A minibinder against a Bacteroidota muconolactone isomerase domain-containing protein

The starting design was a 70-residue minibinder that laid its first helix across a muconolactone isomerase domain-containing protein from Bacteroidota. All structures and binding effects here were computed, and would need experiments to confirm them.

Target sequence: MNRIAVITTKYASNYPDVDFEALKQKEIPMVMKWKEEGIIENFFVRTDANGAMLFFKDMEMEQVANKIESLPFFPYLEKVEYIDLNKIF

Starting design: SESEKLAARSEIKLRLKRIERLLNRMAVIAEEIKSGEGGGAEKKFKKLFSLFLFALDVLKKAIKVYKENN

Structure prediction before any mutation:
């Protein structure tokens, strides 16, 4: 089964005027809806809060990119990586 | 690779959003300067303009990477 990992990096200190907690409150429901739809398997947030990892199931790469680009955090990201994966077990 | 192409596309989009925000902030400060309200408004504008020039340089580099993958 195909998986796409998305790895995001941000440095919140570069945006001291941005309320990232408010953005988080908007973003979490969006990702939770994707989990309910069955298109995300896992969502991790780095312990230093400087990024996240999302694992999408059975989706095309461009569909994943479109979803990431719609997220409230997207304009404040430093880097986004997309990695195509085969799930072994 | 498609993943490299889409990462480069996303990079350009996020850099454009950063520039849009800087331009919007600069526009607000320019209005303050025009109205004569702001002690310090010109200094704020100069700071924002420096950040804008840096953001443009970063955007130019992101566009170069995109062209190299497309």
């Amino acid at each position: 089964m195909n998986r796409i990992a998305v790895i995001t990096t941000k440095y919140a200190s570069n945006y001291p005027d941005v309320d990232f907690e408010a953005l988080k409150q908007k973003e979490i429901p969006m990702v939770m809806k994707w989990k309910e739809e069955g298109i995300i398997e896992n969502f991790f947030v780095r312990t230093d809060a400087n990024g996240a990892m999302l694992f999408f199931k059975d989706m095309e790469m461009e569909q994943v990119a479109n979803k990431i680009e719609s997220l409230p955090f997207f304009p404040y990201l430093e880097k986004v990586e997309y990695i195509d994966l085969n799930k072994i077990f | 690779s498609e993943s490299e192409k889409l990462a480069a596309r996303s990079e350009i989009k996020l850099r454009l959003k950063r520039i849009e925000r800087l331009l919007n902030r600069m526009a607000v400060i320019a209005e303050e300067i025009k109205s004569g309200e702001g002690g310090g408004a010109e200094k704020k504008f100069k700071k924002l303009f420096s950040l804008f020039l840096f953001a443009l340089d970063v955007l130019k580099k992101a566009i170069k990477v995109y062209k190299e993958n497309n």

Near the start of that helix, binder E2, S3 and L6 gathered around target M61. Binder R9, S10 and K13 converged on target E69, and binder L14 rested against target F74 and L77. Farther along, binder R15 reached target E78, while binder K17 and R21 met target P75.

The first candidate was L6→E, and the call for predicted binding was sharply down. Binder L6 had nestled among target M61, E62, A65 and Y82, whereas the mutant had no reliable placement. Glutamate probably suited this site poorly because it put a charge into a largely nonpolar patch, beside another acid.

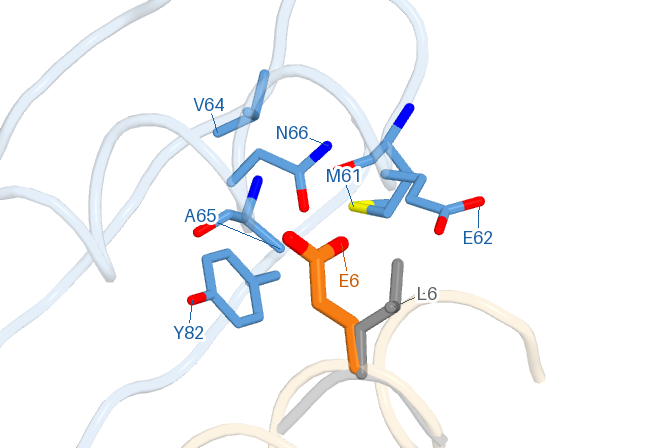
Binder L6→E overlaid on the earlier pose near target M61, E62, A65 and Y82, with the old side chain gray, the new one orange and target residues blue. Each close-up shows one of several predicted models, with close polar atoms joined by dashes; only those that persist from model to model count as bonds in the text.

The form carrying E11→P and R18→D was predicted to grip the target far less tightly. Binder E11 had only grazed target E78 and K79, and binder R18 target Y15 and E78, yet the binding mode became uncertain. Proline may have disrupted the interface helix, although the two mutations were not separated.

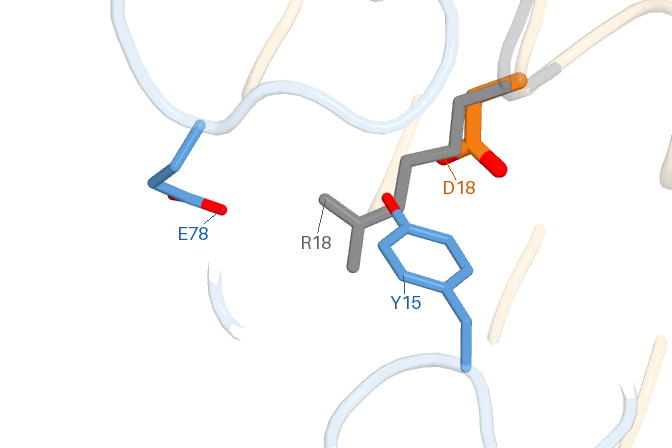
Binder R18→D overlaid on the earlier pose, beside target Y15 and E78.

Relative to the starting design, S10→L with R21→W made the modelled interaction much weaker. Binder S10 had hydrogen-bonded to target E69 and Y82, and binder R21 to the backbone of target P75. No dependable pose emerged, plausibly because bulky hydrophobic side chains could not reproduce those polar contacts.

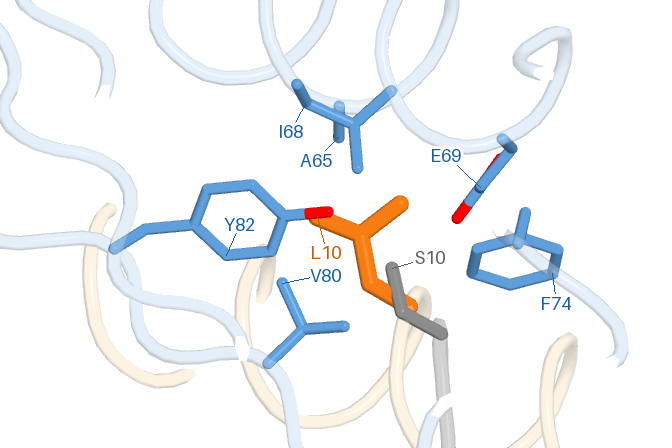
Binder S10→L overlaid on the earlier pose, among target A65, E69, F74 and Y82.

In predicted binding, S3→E with S10→R left the binder far inferior to the starting design. Binder S3 had lain against target M61 and Y82, and binder S10 against target E69 and F74. The candidate could not be placed with confidence, perhaps because long, charged side chains crowded sites where serine allowed a close approach.

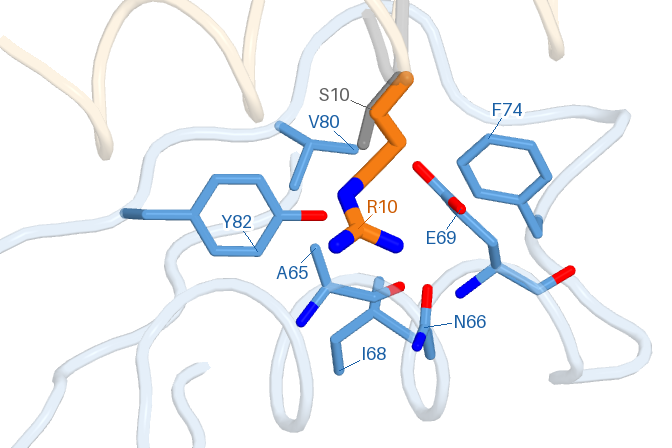
Binder S10→R overlaid on the earlier pose, among target A65, N66, E69, F74 and Y82.

The candidate with E11→P and K13→L was computed to engage the target much less strongly than the starting design. Binder K13 had formed a salt bridge with target E69 while lying along target F74. Leucine offered no charge, and proline may again have distorted the helix; either could explain the lack of a clear pose.

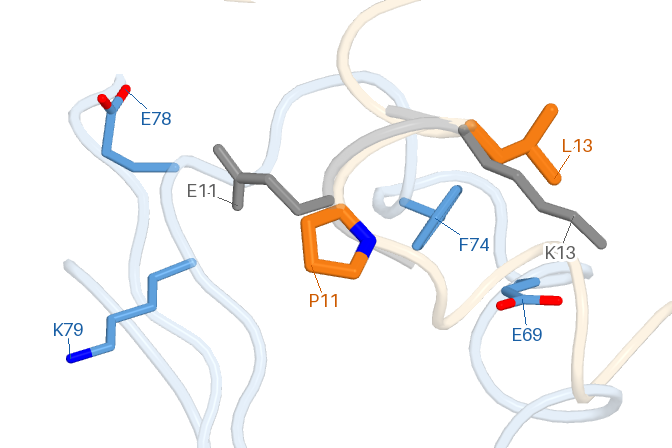
Binder K13→L and E11→P overlaid on the earlier pose, near target E69, F74, E78 and K79.

For R25→K, predicted binding came out about flat. Binder R25 had only brushed D17 in a target loop, and lysine formed a salt bridge with it. An ion pair at the edge of an interface competes with water and may have added little. The starting design was retained.

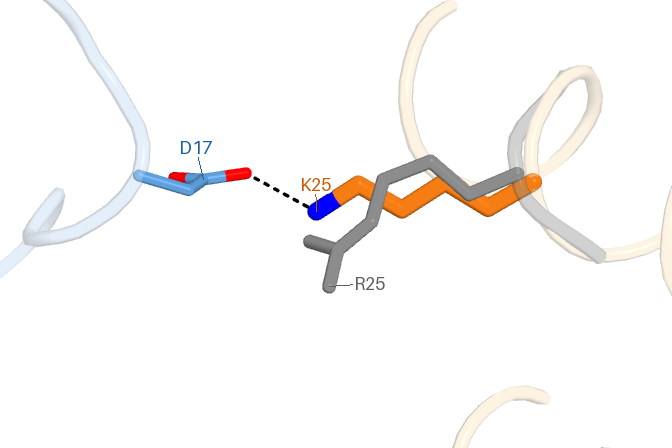
Binder R25→K beside target D17.

The form with S10→Y and R18→I was expected to hold the target far more loosely. Its position on the target was unresolved. Tyrosine kept a hydroxyl, but on a large ring that probably could not fit where binder S10 had linked target E69 and Y82. Any contribution from isoleucine remained unknown.

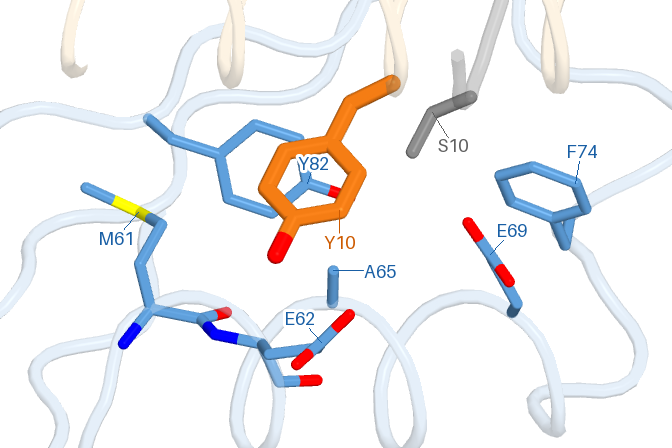
Binder S10→Y among target M61, E62, A65, E69, F74 and Y82.

Compared with the starting design, R9→Y with R21→F greatly weakened the predicted interaction. Binder R9 had made salt bridges to target E62 and E69 and a hydrogen bond to target N66, while binder R21 had engaged target P75 and Y76. No convincing pose remained, suggesting that aromatic rings were poor substitutes at one or both sites.

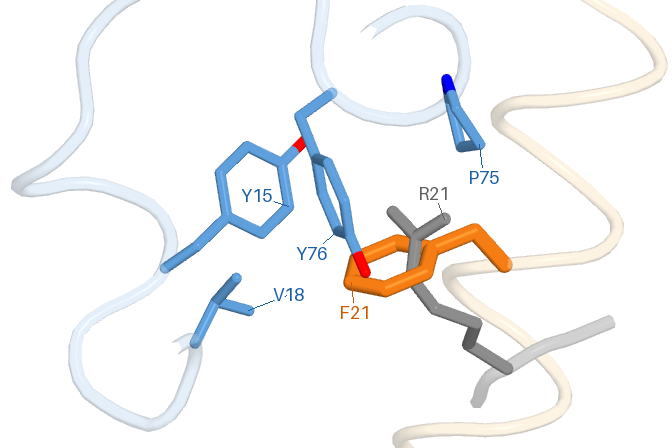
Binder R21→F near target Y15, V18, P75 and Y76.

S10→R with L14→H made the binder inferior to the starting design in modelled binding. Binder L14 had covered the hydrophobic target pair F74 and L77, which the more polar histidine may have matched less well. Arginine also displaced the small serine next to target E69, and the pose was too uncertain to assign new contacts.

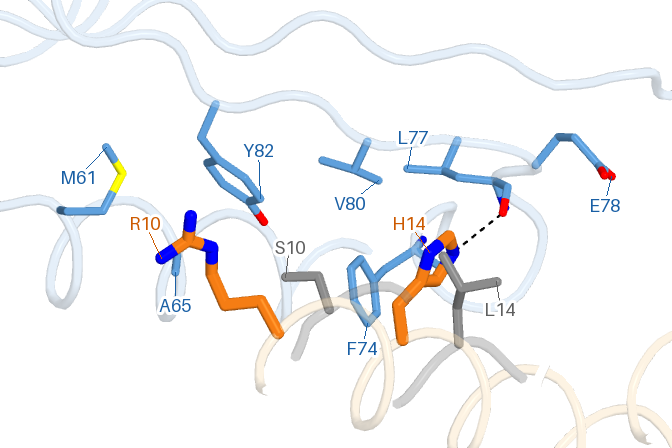
Binder L14→H and S10→R near target A65, F74, L77, V80 and Y82.

The candidate with L14→I and F54→S was predicted to engage the target more strongly than the starting design. Binder I14 touched target F74 and L77 just as leucine had, and binder position 54, on the second helix, had no lasting target contact before or after. The contacts therefore did not explain the gain. Both mutations were carried forward in the best design so far.

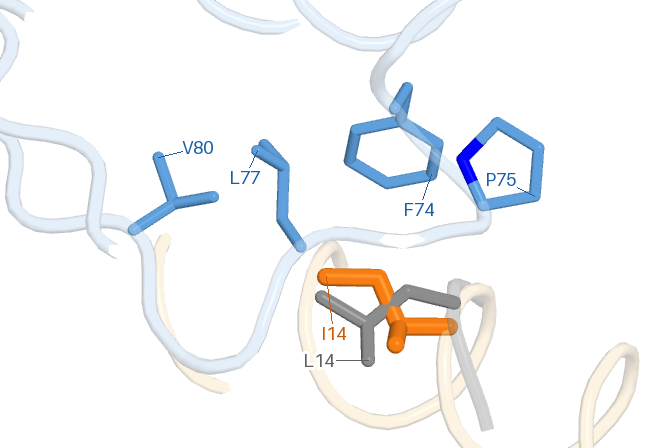
Binder L14→I beside target F74, P75, L77 and V80.

The call for S10→E with I14→H was a steep fall in computed binding. Glutamate replaced a hydrogen-bond partner of target E69 with a like charge, while histidine replaced the nonpolar side chain against target F74 and L77. Either mismatch could have left this candidate without a well-defined pose.

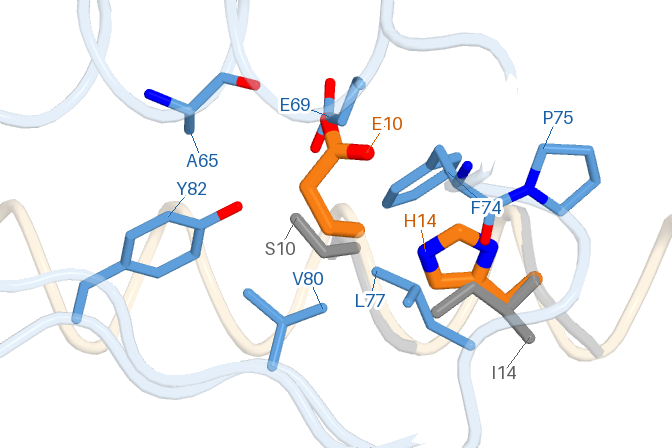
Binder I14→H and S10→E overlaid on the earlier pose, near target E69, F74, L77 and Y82.

The form with R9→K and I14→L was predicted to grip much less tightly than the best design so far. It found no reliable placement, although lysine preserved the charge facing target E62 and E69. Leucine had been accommodated in the starting design, which hinted that arginine's reach and broader hydrogen bonding mattered, but R9→K was never tested alone.

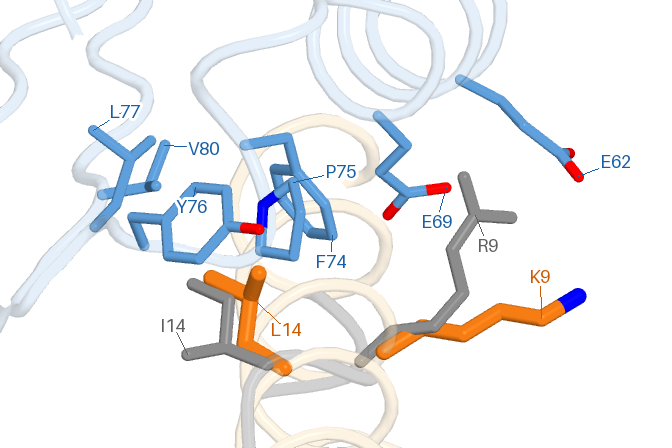
Binder I14→L and R9→K overlaid on the earlier pose, near target E62, E69, F74 and L77.

Relative to the best design so far, S10→E alone made the computed interaction far weaker. Serine's hydrogen bonds to target E69 and Y82 gave way to an uncertain pose, so this mutation was damaging even without histidine at binder position 14. Crowding and repulsion from target E69 were both plausible causes.

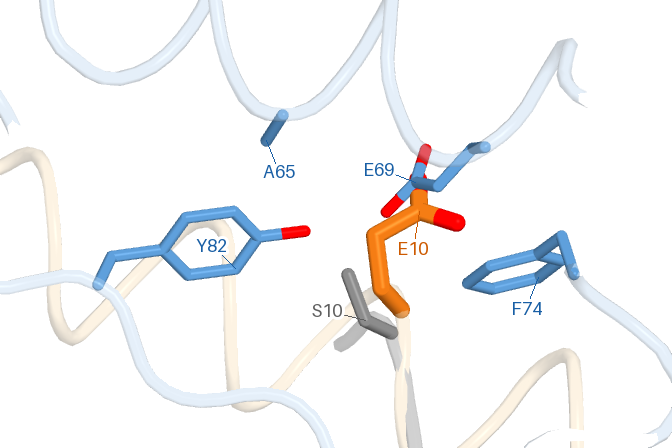
Binder S10→E overlaid on the earlier pose, among target A65, E69, F74 and Y82.

In expected binding, R18→E made the binder superior to the best design so far. In that design, binder R18 had a hydrogen bond to target Y15 and a salt bridge to target E78; glutamate kept no steady contact. Elsewhere, binder S3 traded packing against target Y82 for a hydrogen bond to its backbone, and binder R15 traded its salt bridge with target E78 for a hydrogen bond to the backbone of target L77. The benefit may thus have come indirectly, from the helix settling differently. R18→E was kept.

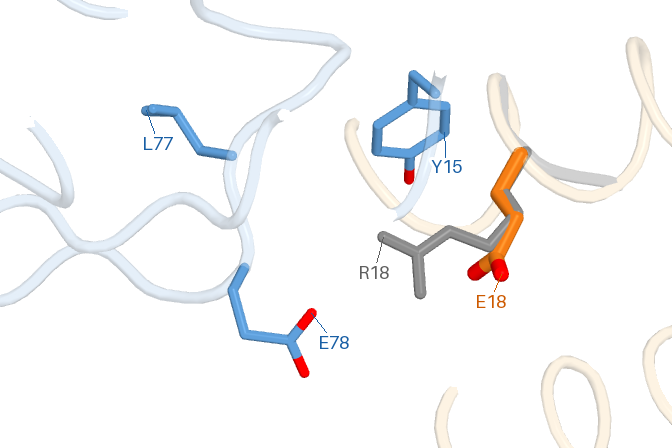
Binder R18→E near target Y15, L77 and E78.

The candidate with R9→V and R21→M was modelled as engaging the target far less strongly than this new best. Valine could not supply arginine's salt bridges to target E62 and E69, nor methionine the hydrogen bonds that binder R21 had donated to target Y15 and the P75 backbone. Those losses may explain why no clear binding mode appeared.

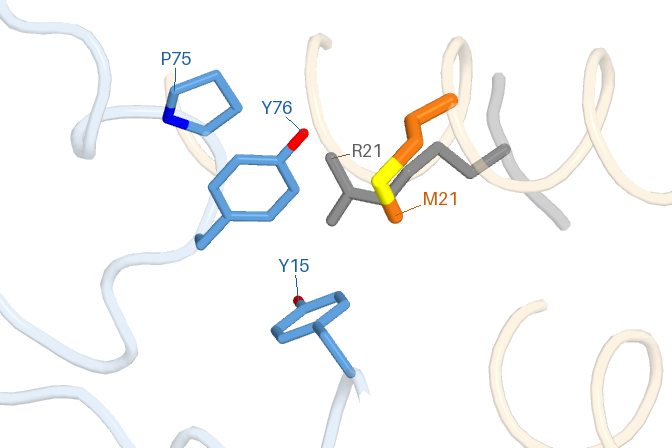
Binder R21→M beside target Y15, P75 and Y76.

For R9→N with I14→V, predicted binding was down by a wide margin. Both side chains became shorter, and the binder could not be positioned reliably. Neutral asparagine probably could not span target E62, N66 and E69, while valine offered less surface to target F74 and L77.

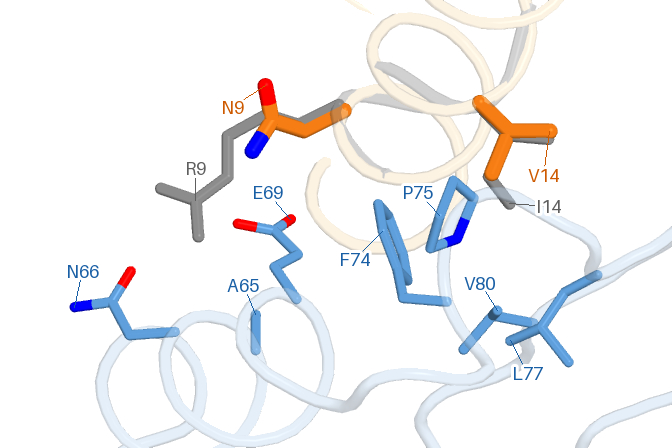
Binder R9→N and I14→V overlaid on the earlier pose, near target N66, E69, F74 and L77.

The form with E11→Q and R25→K was predicted to grip the target more tightly than the best design so far. Neither old residue had held a steady contact. Binder Q11 now hydrogen-bonded to the backbone of target E78, and binder K25 paired with target D17, although binder R21 lost its bond to target Y15. Glutamine's amide can donate a hydrogen bond where glutamate cannot, and R25→K alone had changed little, so E11→Q seemed the likelier contributor, though that earlier test used a different background. Both mutations were carried forward.

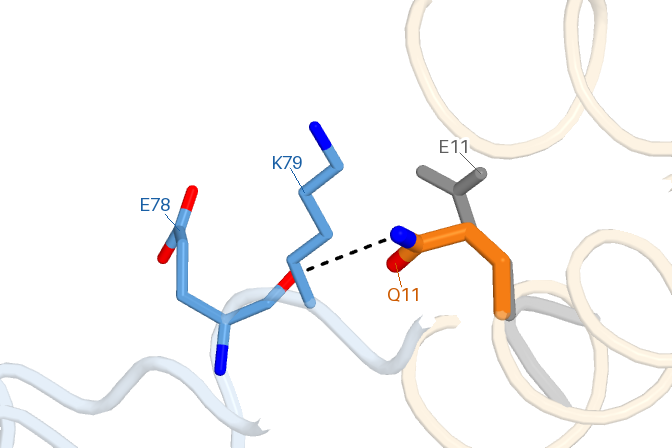
Binder E11→Q beside target E78 and K79.

Against that design, K13→F made the predicted interaction much weaker. Phenylalanine still lay against target E69 and F74, but the salt bridge to E69 was gone. Binder S3 and S10 gained packing with target Y82, while the bonds from binder S3 and R15 to the target backbone and the bridge from binder K25 to target D17 were lost. Packing apparently could not make up for lysine's charge.

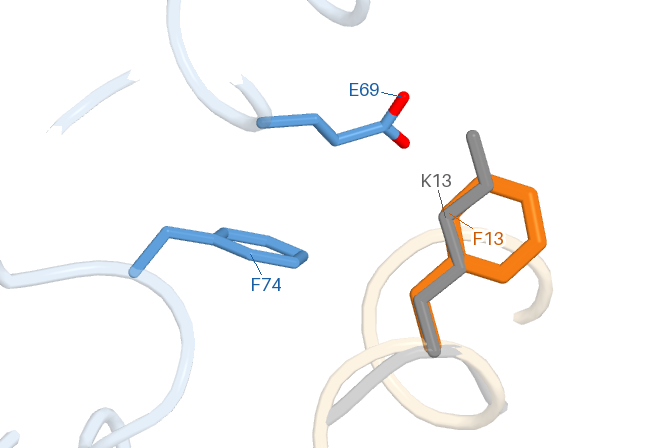
Binder K13→F beside target E69 and F74.

The best design overall carried E11→Q, L14→I, R18→E, R25→K and F54→S. It had a confidently modelled interface and was predicted to bind far better than the start.

Final design: SESEKLAARSQIKIRLKEIERLLNKMAVIAEEIKSGEGGGAEKKFKKLFSLFLSALDVLKKAIKVYKENN

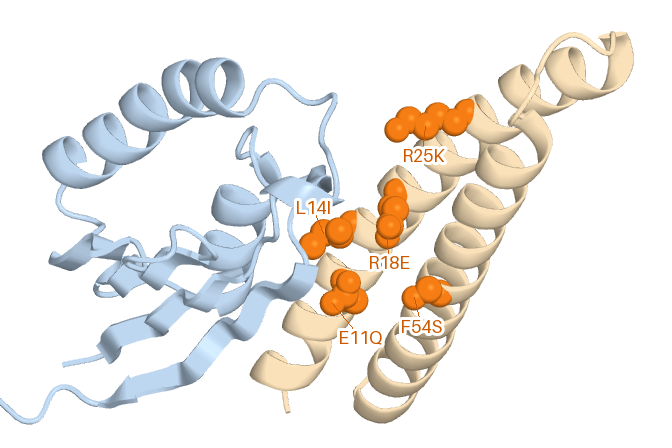
The final complex, with the target pale blue, the binder pale orange and the side chains that differ from the start as orange spheres.

The predictions favored an unbroken helix presenting positive charge to target E62 and E69 and nonpolar side chains to the patches on either side. On the binder, that meant arginine at 9, lysine at 13 and a small hydrogen-bonding serine at 10, flanked by leucine at 6 against target M61, A65 and Y82 and isoleucine at 14 against target F74 and L77. Binder S3, Q11, R15 and R21 added hydrogen bonds to the target backbone, binder K25 reached target D17, and glutamate was preferred to arginine at binder position 18.

The clearest things to avoid were glutamate at binder positions 6 or 10 and phenylalanine at 13, each tested alone. The predictions also disfavored other large residues at 10, proline at 11, histidine at 14 and replacements for binder R9 or R21, though that evidence came only from paired mutations.